A lone tyrosine, set on a strand beside a largely hydrophobic helical surface, marks the site where a nanobody is modelled against its target, a bacterial PqqD family protein. All structures and effects described here come from computation, not from experiment.

Target sequence: METIDTILDFLRREGRLTELAVSPSGFVFDPRSGQSYTLNPTGVFFLTQLRDGGDAATAASAAAEQFGVSCALTRGAVEGFVRQLKRVLA

Starting nanobody sequence: QVQLQESGGGLVQAGGSLRLSCAASGGVSSTDVLGWFRQAPGKEREFVAASSGGGFIMYYADSVRGRFTISRDNAKNTVYLEMNSLKPEDTAVYYCAADRRANLRRLVPESFDFWGQGTQVTVSS

The two are predicted to dock like this:
Amino acid sequence: METIDTILDFLRREGRLTELAVSPSGFVFDPRSGQSYTLNPTGVFFLTQLRDGGDAATAASAAAEQFGVSCALTRGAVEGFVRQLKRVLA
Amino acid sequence: QVQLQESGGGLVQAGGSLRLSCAASGGVSSTDVLGWFRQAPGKEREFVAASSGGGFIMYYADSVRGRFTISRDNAKNTVYLEMNSLKPEDTAVYYCAADRRANLRRLVPESFDFWGQGTQVTVSS
Repeated sequence: METIDTILDFLRREGRLTELAVSPSGFVFDPRSGQSYTLNPTGVFFLTQLRDGGDAATAASAAAEQFGVSCALTRGAVEGFVRQLKRVLA
Repeated sequence: QVQLQESGGGLVQAGGSLRLSCAASGGVSSTDVLGWFRQAPGKEREFVAASSGGGFIMYYADSVRGRFTISRDNAKNTVYLEMNSLKPEDTAVYYCAADRRANLRRLVPESFDFWGQGTQVTVSS
């Protein structure tokens, strides 16, 4: 089973996170695939944290503070988000 | 066995709104892609909207962007399509679809493994 850190290392090595065009409203354009999609506010926050080089634990802690929810919830959420990013970007 | 059941279709005036629901059962996972397609008489089935597993990522056909909103309730295994500012050209049978591979690179009917029976939406001018 691939760890979240392994997935993030792959996406970063491939330049996949930084090449996305992301608006504050959550609209995303991926120039490599030519696809567009929309992130919900939690997804925008996670992508921003991860593009800035944060690991999953840091992104989860930041989200817990930002959205006023438990860190246990945000750890599961960021893991789900990263796995979905891999499916979309890889 | 995955089963998808649409509801919420009907007749509505142009400019009006409808909300479609699709209840998924039979082993739909929170990681599966759920989406909506539609087919007008004499036309090919076309993509409308899709939600990734977890609900973080949503896709829309250009013709509906800004007017339709897809959302997902994983606790109920249900996906919704809120349709606003409806136009006569939105008249179609709307189908719920699921894809277990969660591959969102090709949002075409051939990429989806499971389909509902469809619900008719009719928009009168």

Residues are numbered sequentially along each chain, not by an antibody scheme. Every replacement is in the binder, and each mutant is compared with the baseline, the best design up to that point. At the start, binder CDR2 runs along target residues Tyr37 to Asn40 and reaches onto the helices. CDR1 meets target Arg87, and CDR3 lies against target Gln35 and the target's C-terminal end.

There is reason to expect that Leu104Phe/Val108Gln, in CDR3, makes binding neither stronger nor weaker. Binder Leu104 rests against target Val88 and forms a backbone hydrogen bond to target Gln35. Phenylalanine keeps the hydrophobic contact but loses the bond, while position 108 makes no lasting contact as either valine or glutamine. The starting design remains the baseline.

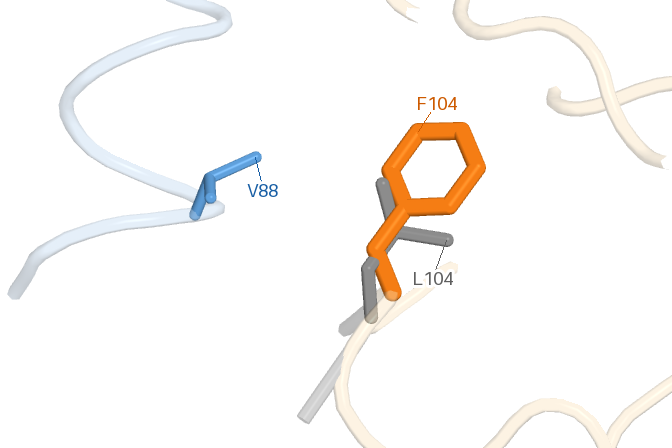
Leu104Phe beside target Val88, with the old side chain in gray, the new one in orange and the target in blue. Here and below, any dashes link polar atoms that lie close in one sampled model; the text counts only contacts that most of the models share.

The prediction for Leu104Met is that the binder holds the target about as well as before. The flexible methionine gives up both the packing against target Val88 and the bond to target Gln35, which it only grazes. This suggests that the leucine's contacts contribute little here. The replacement is not kept.

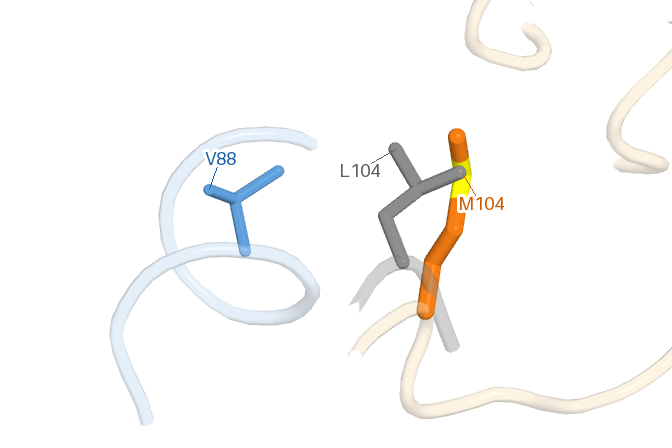
Leu104Met, shown with target Val88.

If Val33Ala/Arg100Pro is made, predicted binding goes up sharply. Position 33, in CDR1, has no stable target contact before or after. In CDR3, Arg100 has none either, and Pro100 merely brushes target Arg87, so direct contacts do not explain the gain. Proline may stiffen the loop in a useful shape, or removing a positive charge may ease the approach to the target arginine, but the two replacements cannot be credited separately. Both enter the baseline.

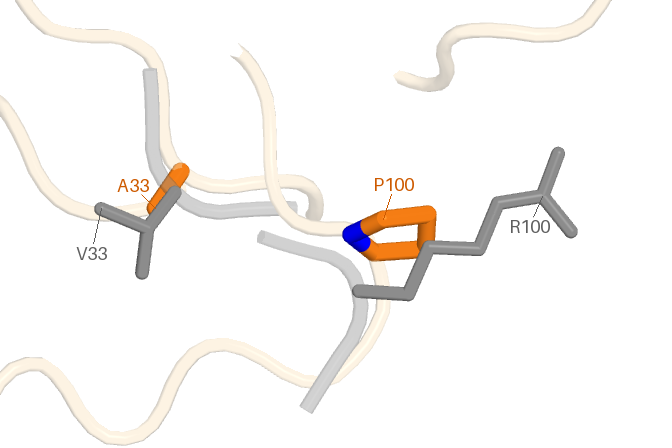
Val33Ala/Arg100Pro, with no target residue near enough to be drawn.

Phe56Tyr/Arg105Asn is expected to make binding weaker. Binder Phe56, in CDR2, sits among target Thr42, Phe46, Ala77 and Phe81, with its backbone bonded to that of target Asn40. Tyrosine keeps that bond and adds one to the backbone of target Ala77, but no longer packs against that residue or target Phe46. In CDR3, the shorter Asn105 retains a backbone bond to target Gln35 while losing the arginine's bonds to the backbone of target Arg87 and Ala90. Either loss could be responsible, and the baseline stands.

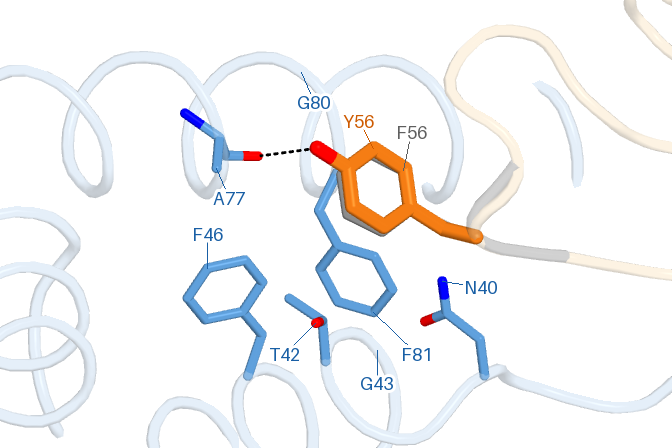
Phe56Tyr among target Asn40, Thr42, Phe46, Ala77 and Phe81.

The prediction for Phe56Leu is that the binder holds the target far worse. The mutant cannot be placed reliably on the target, so its contacts are unknown. Leucine is hydrophobic but smaller and branched, and probably cannot reproduce the fit of a flat ring against target Phe46 and Phe81. The binder keeps Phe56.

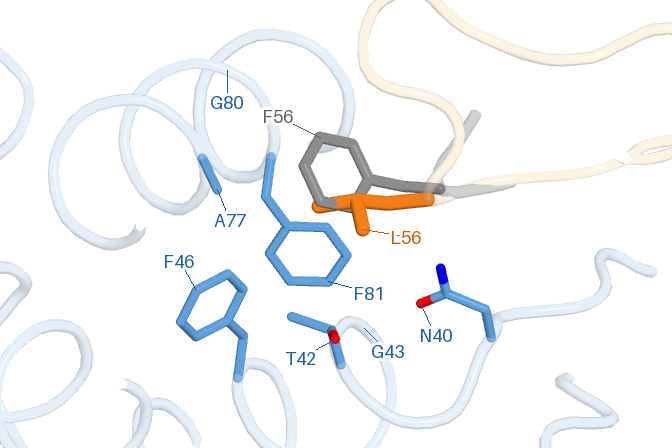
Phe56Leu, with target Thr42, Phe46, Ala77 and Phe81 around it.

With Ile57Val, at the next CDR2 position, computed binding goes down steeply. Binder Ile57 bridges Tyr37 and Leu39 on the target strand and Gln84 and Val88 on the target helix. Valine is only one carbon smaller, yet no dependable model of the complex emerges. The extra reach of isoleucine seems to be needed to fill the space between strand and helix, and it stays in the baseline.

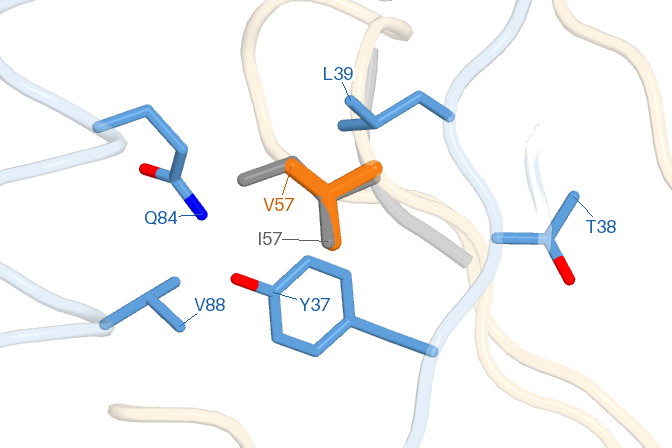
Ile57Val among target Tyr37, Leu39, Gln84 and Val88.

There is reason to expect that Phe56Ser makes binding much weaker. A small polar side chain takes the place of the ring that lies against the target helices, and the bound arrangement becomes uncertain. Serine could in principle still bond through its backbone to target Asn40, so the missing nonpolar surface is the likelier cause. The baseline is unchanged.

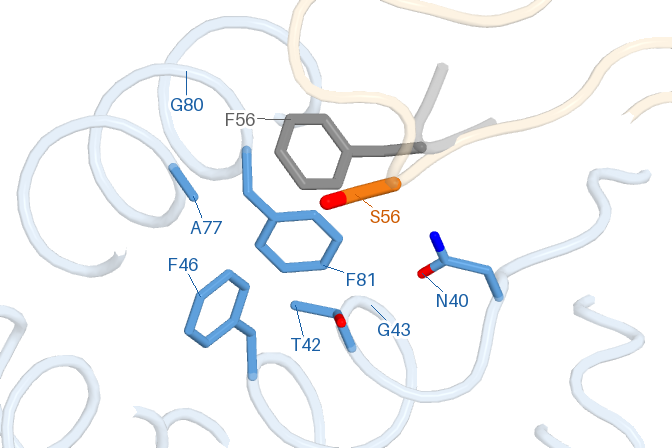
Phe56Ser, shown with target Asn40, Thr42, Phe46 and Phe81.

Asn103Val, in CDR3, is predicted to make the nanobody bind worse. Binder Asn103 lightly touches target Arg87 and Val88, and valine keeps only the touch on the arginine. Such faint contacts hardly account for the result. One possibility is that a beta-branched residue disfavors a loop conformation that asparagine adopts easily. The asparagine is retained.

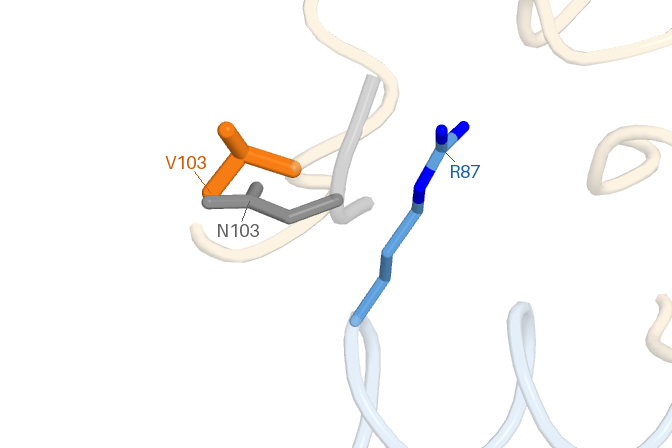
Asn103Val beside target Arg87.

If Ile57Tyr/Leu107Phe is made, modelled binding goes down. Binder Tyr57 keeps the isoleucine's partners and also packs against target Phe81 and Leu85, hydrogen bonding to their backbone. Binder Ser52 settles against target Gln84, and in CDR3 Phe107 grazes target Gln35, where leucine has no steady contact. The added contacts therefore bring no net benefit. Burying a bulky, polar-tipped ring may carry a cost, although the replacement at 107 could also be responsible. Neither is carried forward.

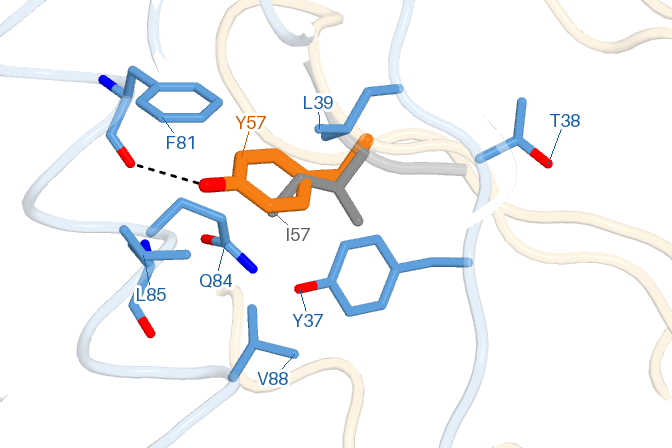
Ile57Tyr among target Tyr37, Leu39, Phe81, Gln84, Leu85 and Val88.

The prediction for Ser52Tyr is much poorer binding. Binder Ser52, in CDR2, only just reaches target Gln84, and with tyrosine there the nanobody finds no convincing position on the target. A residue with little contact need not have room around it: the large ring may collide with the target helix or displace its own loop. Serine stays.

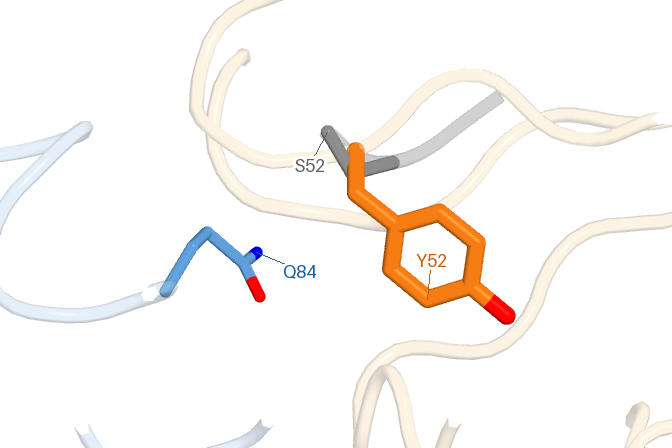
Ser52Tyr next to target Gln84.

With Ser52Glu/Tyr59Glu, both in CDR2, predicted binding falls a long way. In the baseline, binder Ser52 skims target Gln84 and binder Tyr59 lies against target Tyr37, whereas the mutant gives no trustworthy complex to inspect. Crowding at 52, loss of the ring at 59 and the cost of desolvating new negative charges are all plausible causes, and they cannot be separated. The pair is discarded.

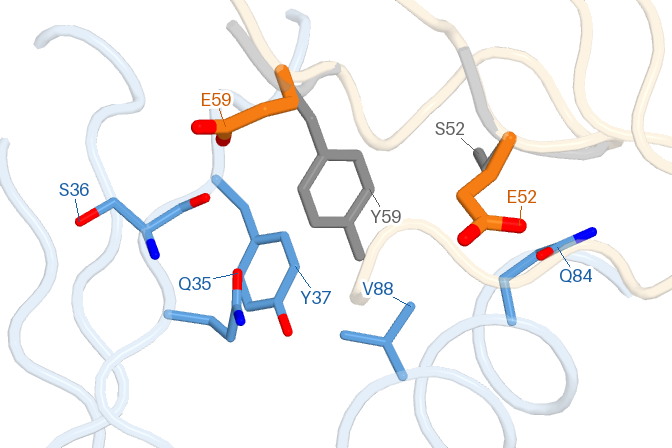
Ser52Glu/Tyr59Glu, shown with target Gln35, Tyr37, Gln84 and Val88.

There is reason to expect that Ala102Gly, in CDR3, makes binding stronger. In the baseline, Ala102 makes only glancing contact with target Arg87. Glycine brushes target Gln84 as well, and binder Phe56 gains packing against target Gly80. Removing the methyl group may let the loop sit closer to the helix, or allow a backbone turn that seats the whole binder better. Gly102 joins Ala33 and Pro100 in the baseline.

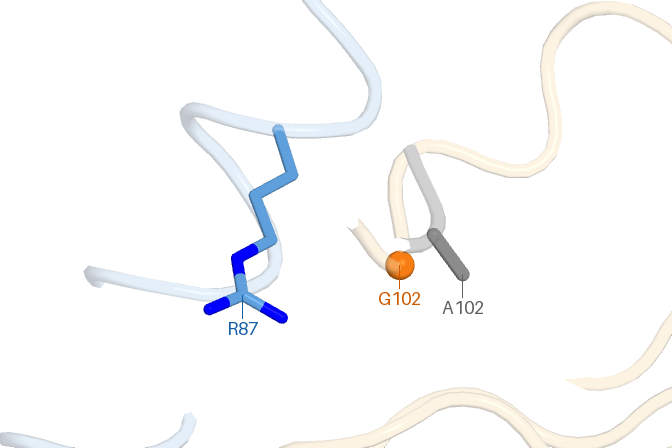
Ala102Gly beside target Arg87.

Thr31His, in CDR1, is predicted to make the nanobody bind no differently. Threonine and histidine both form a backbone hydrogen bond to target Arg87, which probably explains why the exchange of side chains matters little. Binder Arg105 picks up a bond to the backbone of target Val88, without evident benefit. The baseline keeps Thr31.

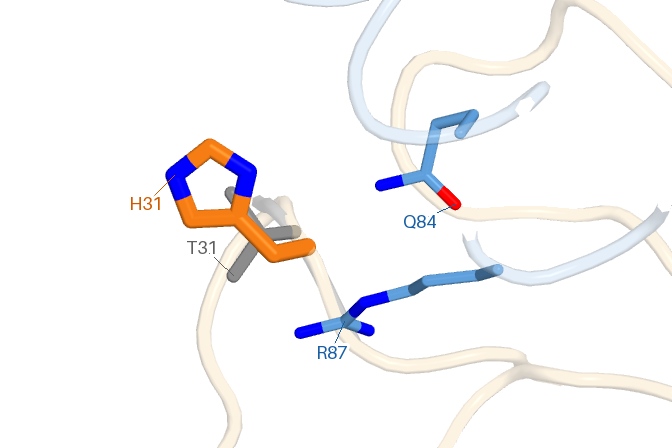
Thr31His, shown with target Gln84 and Arg87.

If Phe56Leu/Pro100Gly is made, computed binding drops sharply. Binder Phe56 here rests on target Thr42, Ala77, Gly80 and Phe81, and binder Pro100 skims target Arg87. The mutant has no reliable bound structure. Glycine may loosen CDR3, but Phe56Leu alone causes a large loss in the earlier baseline and could suffice here, so little can be inferred about position 100. Neither replacement is kept.

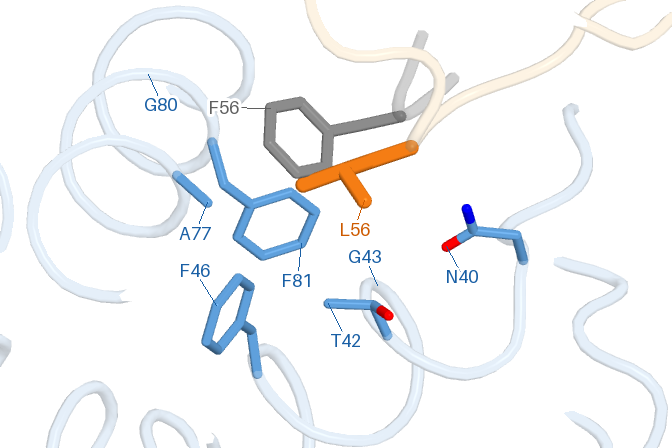
Phe56Leu among target Thr42, Phe46, Ala77, Gly80 and Phe81.

Gly102Val is expected to make binding much weaker. Valine loses the glycine's light contacts with target Gln84 and Arg87, and the disturbance spreads to CDR2, where binder Phe56 parts from target Gly80 and binder Ile57 from target Val88. The order at this position is thus glycine, then alanine, then valine, which suggests that added bulk pushes the binder away from the helix. Glycine remains.

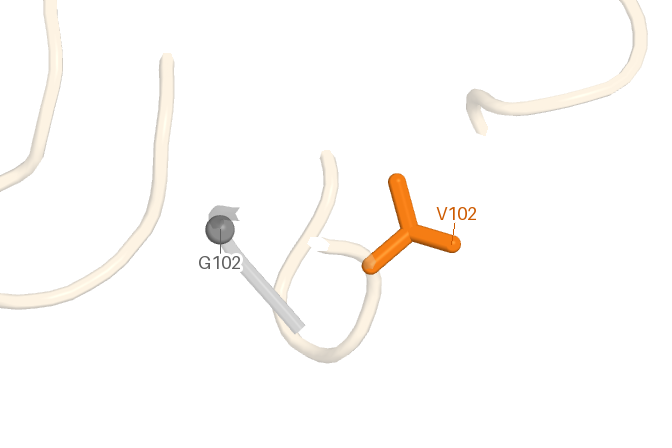
Gly102Val, with the old binder superposed on the new pose and no target residue near enough to be drawn.

The prediction for Tyr59Arg is that the binder holds the target better. Arginine preserves the packing against target Tyr37 and adds a hydrogen bond to target Gln35. Elsewhere, binder Ile57 gains contact with target Leu85, and binder Leu104 once more rests against target Val88. Arginine plausibly suits this spot because its long chain and flat, charged tip can lie along an aromatic ring while reaching a polar partner. The replacement is carried forward.

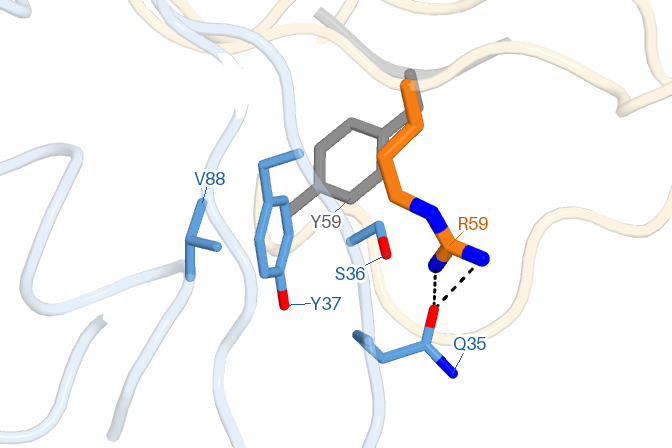
Tyr59Arg, shown with target Gln35, Ser36, Tyr37 and Val88.

The best design overall is Val33Ala/Tyr59Arg/Arg100Pro/Ala102Gly. It is predicted to bind far better than the starting nanobody, and its interface is modelled with confidence.

Final nanobody sequence: QVQLQESGGGLVQAGGSLRLSCAASGGVSSTDALGWFRQAPGKEREFVAASSGGGFIMRYADSVRGRFTISRDNAKNTVYLEMNSLKPEDTAVYYCAADPRGNLRRLVPESFDFWGQGTQVTVSS

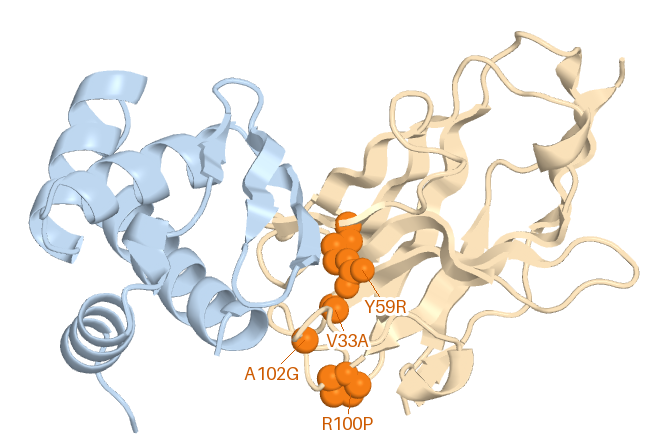
The whole final complex, with the target in pale blue, the binder in pale orange and the side chains that differ from the start as orange spheres.

Against this target, the predictions favor an interface carried by CDR2. The backbone of binder Phe56 and Met58 pairs with that of target Asn40 and Thr38, while binder Gly53 and Gly55 form backbone bonds to target Gln84 and Asn40, respectively. Of the residues tried, position 56 does best with phenylalanine against the hydrophobic helices, and position 57 with isoleucine between strand and helix. Position 59 prefers arginine, which engages both Tyr37 and Gln35 of the target.

Around this core, the predictions favor small binder residues near target Gln84, namely Ser52 and Gly102, together with Asn103 and the Ala33/Pro100 pair. Binder Arg105 bonds to the target's C-terminal backbone, although its contribution is not isolated, and positions 31 and 104 tolerate the replacements tried. The changes to avoid, on these predictions, are shrinking the hydrophobic side chains at 56 or 57 and adding bulk at 52 or 102.